Reshaping a nanobody against a nuclear transport factor 2 family protein

The surface this nanobody covers is a pocket between helices and strands, lined largely with aromatic and aliphatic side chains and bordered by polar residues and the end of the chain. It belongs to a nuclear transport factor 2 family protein from Actinomycetes. Every complex here is a computed model, and every binding outcome is a prediction drawn from it, not a measurement.

Target sequence: MTDRSAVEDLANRYSLAYDTADLDGIEAAFTEDATFSMKIAGNDPMSFGPRAAIMDLMRNSLSSQTDQRRHVNSNLIVEGTEDGVTRTKHYLTLLATEDGQISLLSAGLYSAEIVEEGGTLRFRKLHLDLDKAY

Starting nanobody: EVQLLESGGGLVQPGGSLRLSCAASGRPISRFTMAWFRQAPGKERELVSEISRKGNIEYADSVKGRFTISRDNSKNTLYLQMNSLKPEDTAVYYCNADRVDYLDVANYWGQGTLVTVSS

The binder's CDR3 loop makes most of the starting contacts, helped by Arg27 and Arg31 in CDR1 and Arg53 and Lys54 in CDR2. Each design is built from and compared with the baseline, the best design so far. Substituted residues are always the binder's, and their contact partners are the target's.

1. Q: In CDR3, Asp101 forms a salt bridge with target Arg69, Tyr102 lies against Tyr18, Phe36 and His71, and Leu103 meets Leu94, Leu130 and Tyr134. What does D101K/Y102E/L103K do?

A: It is predicted to be damaging, and the baseline stays. No reliable pose emerges. Lys101 may repel Arg69, and Lys103 may bring charge into oily surroundings, but the substitutions cannot be judged separately.

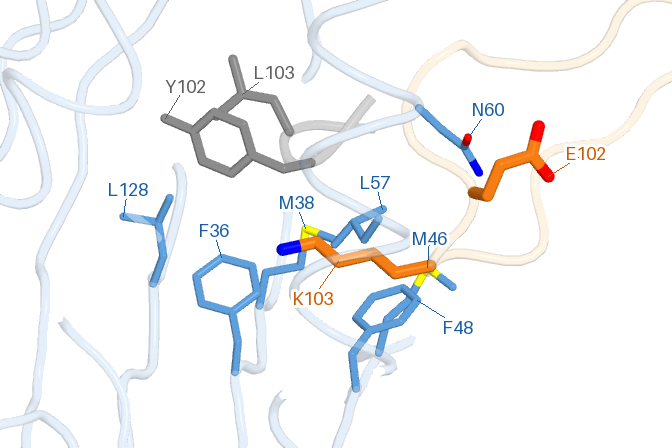
Y102E and L103K laid onto the baseline pose, with old side chains gray, new ones orange and target residues, including Phe36, Leu57 and Leu128, blue. In every panel, a dashed line is a polar contact in that particular model; only those that persist from model to model count as bonds in the text.

2. Q: Lys54 hydrogen-bonds to the backbone of target Ser63, while Leu103 has hydrophobic partners. How does K54R/L103Y fare?

A: It is inferior by the score and is set aside. The binder's placement is uncertain, so contacts cannot explain the result or show which substitution is responsible.

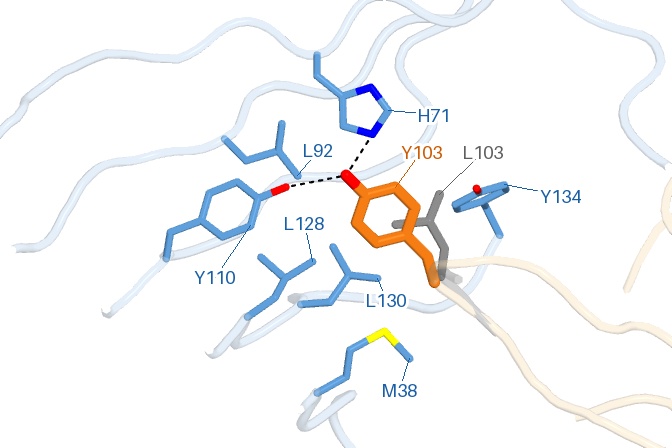
L103Y among target His71, Leu92, Tyr110 and Leu128.

3. Q: Arg53 hydrogen-bonds to target Ser64 and lies near Arg69; Asp104 in CDR3 only grazes Met38, Ile40 and Asn43. What follows from R53T/D104F?

A: The predicted effect is positive, and this becomes the baseline. Thr53 keeps the bond to the Ser64 backbone, and Phe104 rests against Ile40 and Ala133. Binder Leu103 trades Leu94 for Leu128, and binder Asp101 loses its bond to Ser61. Relief of charge repulsion and added hydrophobic contact may both contribute.

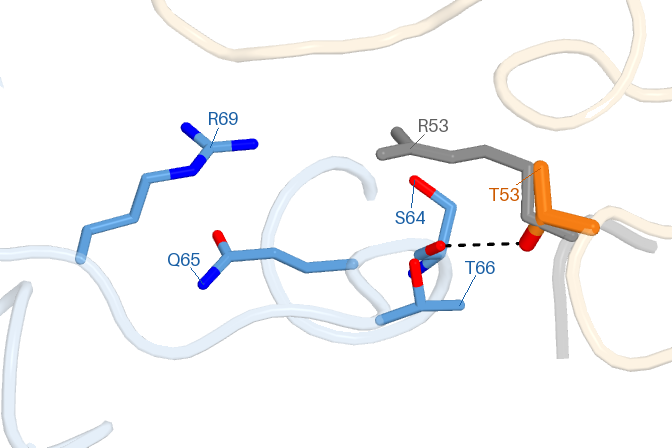
R53T beside target Ser64, Gln65, Thr66 and Arg69.

4. Q: Asp101 pairs with target Arg69, Leu103 touches Leu128, Leu130 and Tyr134, and Phe104 covers Ile40. What happens with D101G/L103I/F104I?

A: The design is far inferior by the score and is dropped. It has no dependable pose. Glycine cannot make the salt bridge and may loosen the loop, while the isoleucines, branched close to the backbone, may fit differently.

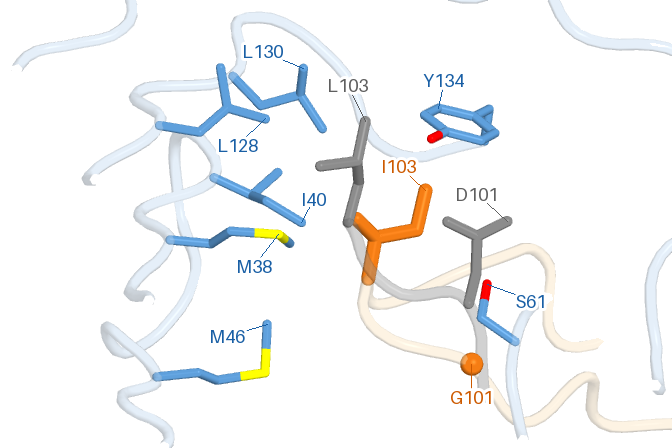
L103I and D101G with target Ser61, Leu128, Leu130 and Tyr134.

5. Q: Arg31 now pairs with target Asp67 and Glu98, close to Arg69. Glu58 in CDR2 has no lasting contact, and Tyr102 sits against Tyr18, Phe36, Leu57, Met58 and His71. What does R31K/E58K/Y102E bring?

A: It is predicted to be advantageous, and all three substitutions carry forward. Glu102 gives up Phe36 and Leu57 but keeps the hydrogen bonds to Ser61 and His71 and adds a salt bridge to Arg69. Lys31 retains Glu98, and Lys58 finds no steady partner. An acid plausibly suits this partly polar pocket, although its contribution is not isolated.

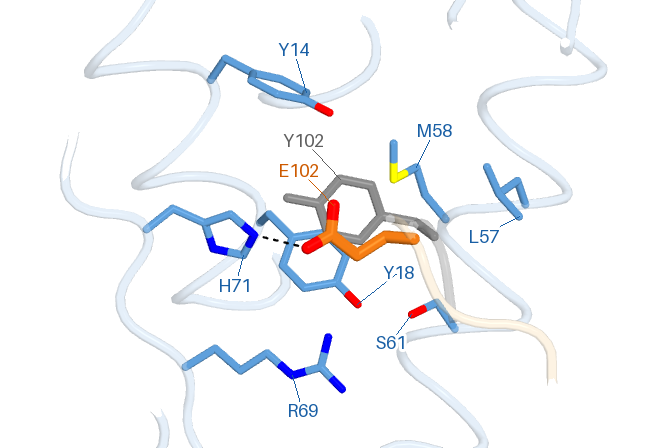
Y102E among target Tyr18, Ser61, Arg69 and His71.

6. Q: Arg27 touches target Ala133. In CDR3, Arg99 hydrogen-bonds to the Tyr134 backbone near Arg69, and Val100 rests on Asn60. How does R27N/R99L/V100A compare?

A: The predicted effect is strongly negative, leaving the baseline unchanged. The complex cannot be modelled with confidence. Losing the hold on Tyr134 and trimming the valine may outweigh any relief from removing a positive charge near Arg69.

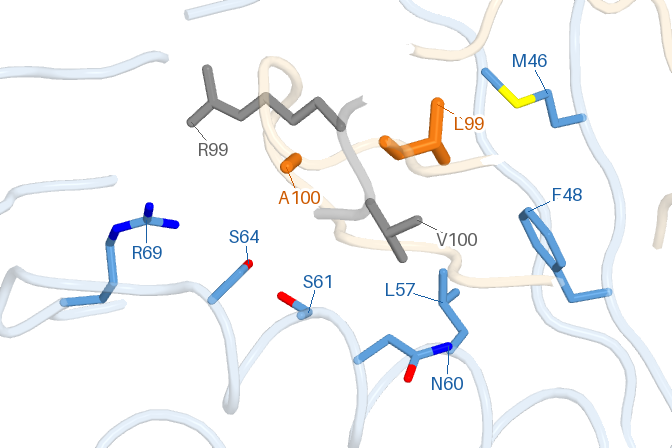
R99L and V100A with target Asn60, Ser61, Ser64 and Arg69.

7. Q: What about R27V/R99A, which replaces the arginines lying against target Ala133 and Tyr134 and leaves binder Val100 alone?

A: This is predicted to be severely damaging and is not kept. Again no pose is trustworthy. At least one arginine appears important, perhaps Arg99, since alanine has no side-chain donor for the bond to Tyr134.

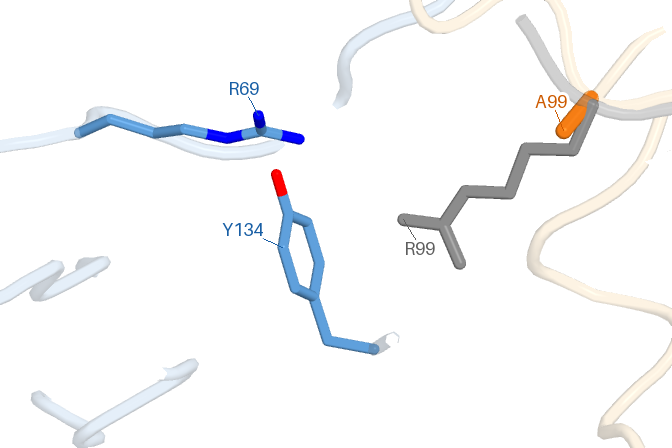
R99A laid onto the baseline pose near target Arg69 and Tyr134.

8. Q: Val100 meets target Asn60, Phe104 meets Ile40, Ala133 and Tyr134, and Val105, also in CDR3, meets Met46 and Phe48. Where does V100I/F104Y/V105D land?

A: It is much inferior by the score, so the baseline holds. With no convincing pose, the reason is conjecture: aspartate would pay to shed water beside Met46 and Phe48, and the two larger side chains might crowd their neighbours.

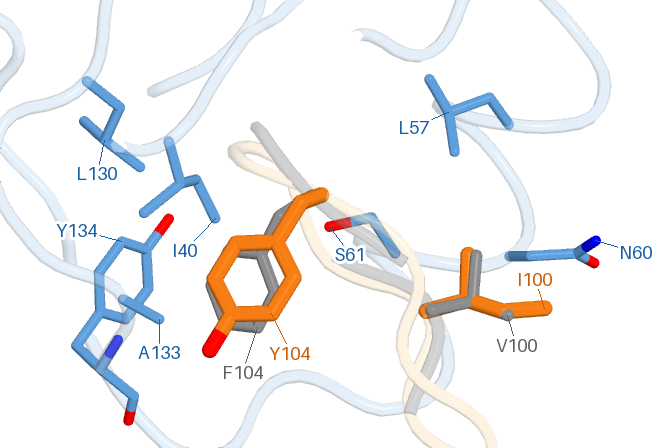
F104Y and V100I laid onto the baseline pose by target Ile40, Asn60 and Tyr134.

9. Q: Arg99, Asp101 and Phe104 all contact target Tyr134, and Asp101 also pairs with Arg69. What is the effect of R99D/D101E/F104P?

A: The prediction is strongly negative, and the design is discarded. The binder adopts a different pose. Asp99 merely brushes Met46, Glu101 skims Leu57, Asn60 and Ser61 without the salt bridge, and Pro104 keeps Ala133 and Tyr134 but loses Ile40. Charge reversal, a longer acid and proline's rigid backbone could each disturb the loop.

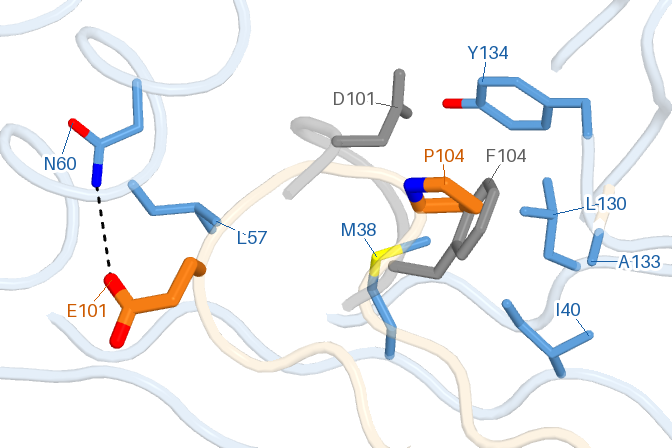
F104P and D101E with target Ile40, Asn60, Ala133 and Tyr134.

10. Q: Leu103 lies against target Leu128, Leu130 and Tyr134, and Val105 against Met46 and Phe48. How does L103Q/V105I fare?

A: It is predicted to be tolerated, with essentially no change, and the baseline stays. Gln103 loses Leu130 but hydrogen-bonds to His71, while Ile105 also reaches Leu57. These gains may offset the packing lost here and elsewhere.

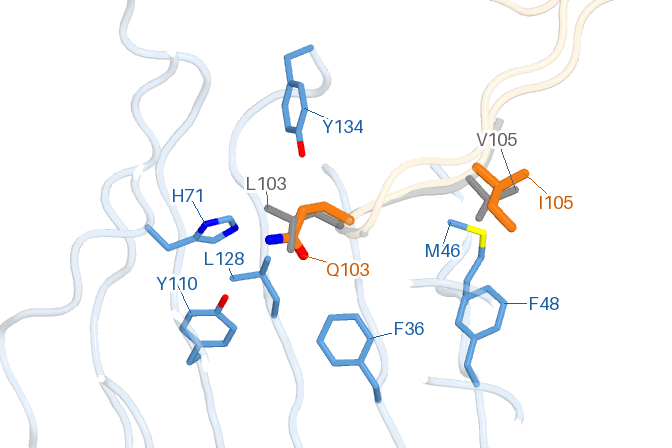
L103Q and V105I among target Met46, Phe48, His71 and Leu128.

11. Q: Thr53 bonds to the backbone of target Ser64, Glu102 pairs with Arg69, and Phe104 covers Ile40. What happens when T53R/E102Y/F104D restores their starting residues?

A: The reversal is predicted to be very damaging and is not adopted. Arg53 adds a bond to Thr66, but Tyr102 regains its wider packing at the cost of the salt bridge, and Asp104 hardly reaches the target. Binder Lys31 also loses Glu98. This supports the replaced residues as a group.

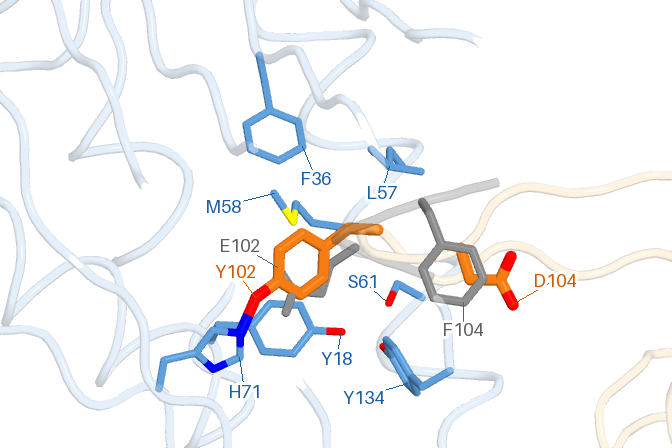
E102Y and F104D with target Tyr18, Phe36, His71 and Tyr134.

12. Q: Asp98 in CDR3 has no steady partner, and Leu103 touches target Leu128, Leu130 and Tyr134. What does D98H/L103Y do?

A: It is superior by the score and becomes the baseline. Tyr103 settles against Phe36, His71, Leu92 and Leu128 and hydrogen-bonds to His71 and Tyr110, while binder Lys31 gains a bond to Thr66. A ring tipped with a hydroxyl seems to suit this mixed lining, though His98, still without steady contact, could act indirectly. Design 2 also carries Tyr103, so its poorer result may reflect K54R or the different neighbouring residues.

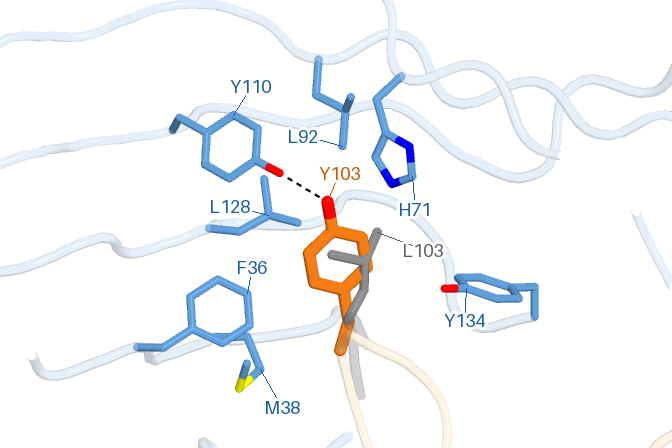
L103Y among target Phe36, His71, Leu92, Tyr110 and Leu128.

13. Q: Lys31 engages target Thr66 and Glu98, while Asp101 and Glu102 both pair with Arg69. What follows from K31H/D101Y/E102K?

A: A large negative effect is predicted, and the baseline remains. No reliable arrangement is found. Removing both acids and placing a lysine near Arg69 probably turns attraction into repulsion, and a mostly neutral histidine would be a poorer partner for Glu98.

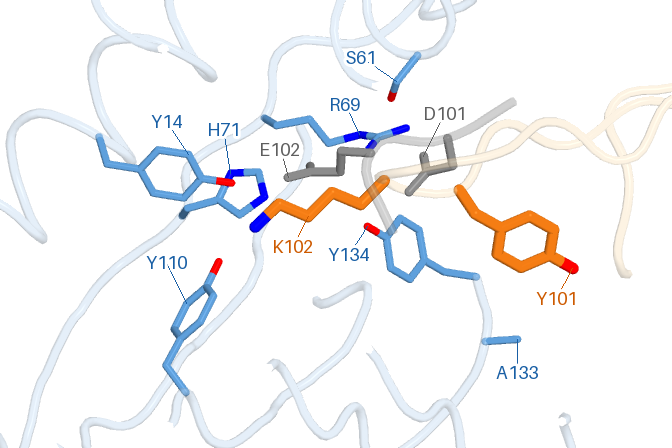
E102K and D101Y with target Ser61, Arg69, His71 and Tyr134.

14. Q: Arg99 bonds to the backbone of target Tyr134, and Glu102 to Arg69 and His71. How does R99F/E102R compare?

A: By the score it is far inferior, and it goes no further. Its pose is unresolved. Arg102 would likely meet a like charge in Arg69, and a phenyl ring cannot supply the hydrogen bond to Tyr134.

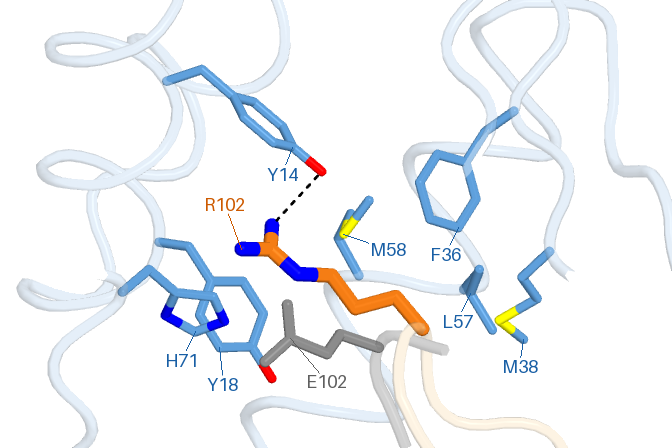
E102R among target Tyr14, Tyr18, Phe36 and His71.

15. Q: Thr53 bonds to target Ser64, Val100 rests on Asn60, and Val105 on Phe48. What does T53R/V100I/V105I bring?

A: It is predicted to be damaging and is not retained. Ile100 keeps the valine's contacts, and Ile105 adds Met46 and Leu57. Arg53 takes Thr66 in place of Ser64, while binder Lys31 loses both Thr66 and Glu98. The same salt bridge disappears in design 11, suggesting that Arg53 competes with Lys31 for this polar edge.

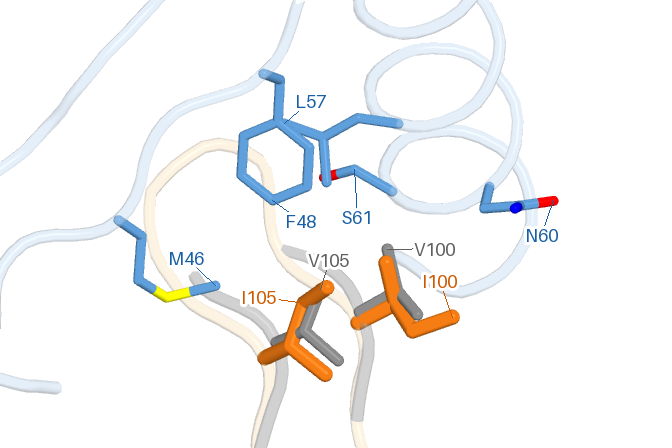
V100I and V105I beside target Met46, Phe48, Leu57 and Asn60.

16. Q: Val100 touches target Asn60, Asp101 engages Arg69 and Tyr134, and Phe104 lies on Ile40 and Tyr134. Where does V100I/D101K/F104L land?

A: The predicted effect is sharply negative, so the baseline stands. The binder cannot be placed with confidence. As in design 1, charge reversal beside Arg69 is a likely cause, although the hydrophobic substitutions may share the cost.

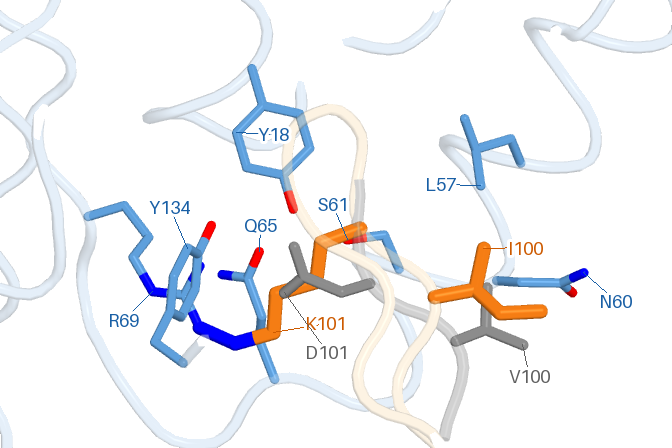
D101K and V100I with target Asn60, Ser61, Arg69 and Tyr134.

17. Q: Tyr103 hydrogen-bonds to target His71 and Tyr110, and Val105 touches Phe48. What happens with Y103W/V105I?

A: The pair is predicted to be highly damaging and is dropped. Trp103 contacts only Phe36 and Met38, without the tyrosine's hydrogen bonds, while Ile105 adds Leu57. Because Ile105 is part of the tolerated design 10, suspicion falls mainly on tryptophan's bulk and missing hydroxyl.

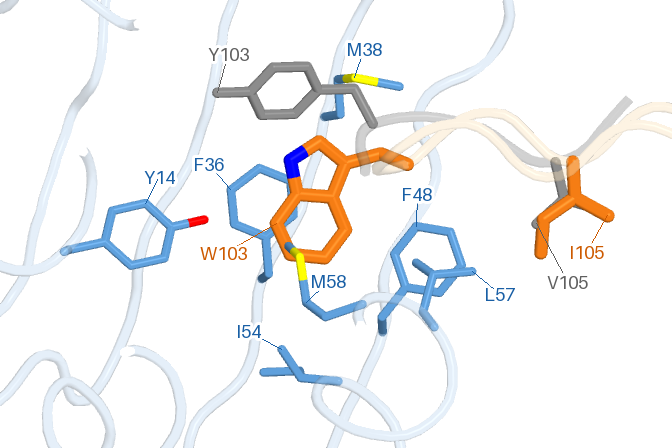
Y103W and V105I among target Phe36, Met38, Phe48 and Leu57.

18. Q: The Tyr103 ring lies among target Phe36, His71, Leu92 and Leu128, with Val105 on Phe48. What is the effect of Y103V/V105W?

A: The design is greatly inferior by the score, and the baseline is kept. No credible pose results. Valine is probably too short for the space and cannot replace the hydroxyl's bonds, while tryptophan may be too large beside Phe48.

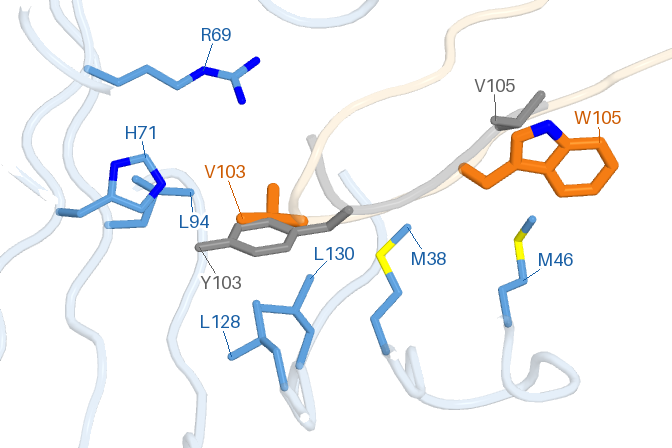
Y103V and V105W with target Met38, Met46, His71 and Leu128.

The best overall is design 12, which is far superior to the start by the score and has a confidently predicted interface. It carries R31K/R53T/E58K/D98H/Y102E/L103Y/D104F.

Final nanobody: EVQLLESGGGLVQPGGSLRLSCAASGRPISKFTMAWFRQAPGKERELVSEISTKGNIKYADSVKGRFTISRDNSKNTLYLQMNSLKPEDTAVYYCNAHRVDEYFVANYWGQGTLVTVSS

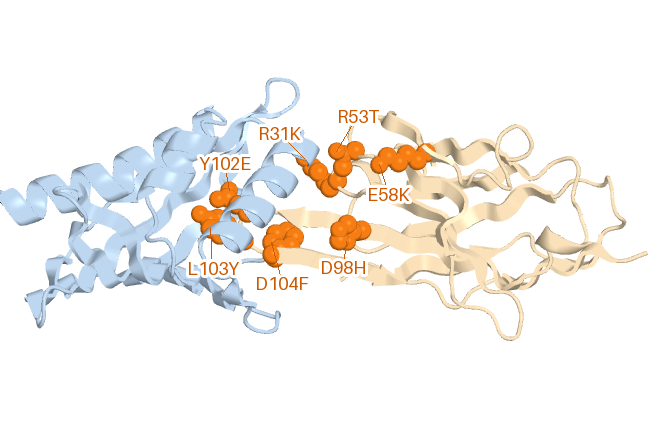
The whole final complex, with the target pale blue, the binder pale orange and side chains that differ from the start as orange spheres.

The predictions favor an interface carried by binder positions 99 to 105, though every design changes several residues, so each preference is an inference. Asp101 and Glu102 supply negative charge for target Arg69. Tyr103 combines ring packing with hydrogen bonds to target His71 and Tyr110. Phe104 provides an aromatic face for target Ile40 and Tyr134, while the compact Val100 and Val105 fit against target Asn60 and Phe48, respectively. Binder Arg99, which holds the backbone of target Tyr134, appears worth keeping despite the like charge nearby.

At the polar edge, the predictions favor binder Lys31 for target Thr66 and Glu98, with a small Thr53 and the original Lys54 bonding to the backbone of target Ser64 and Ser63. They disfavor designs with positive charge at binder position 101 or 102, arginine at 53, aspartate at 104 or 105, tryptophan at 103 or 105, or valine at 103. Extra hydrophobic contact does not appear to repay the loss of well-placed salt bridges and hydrogen bonds.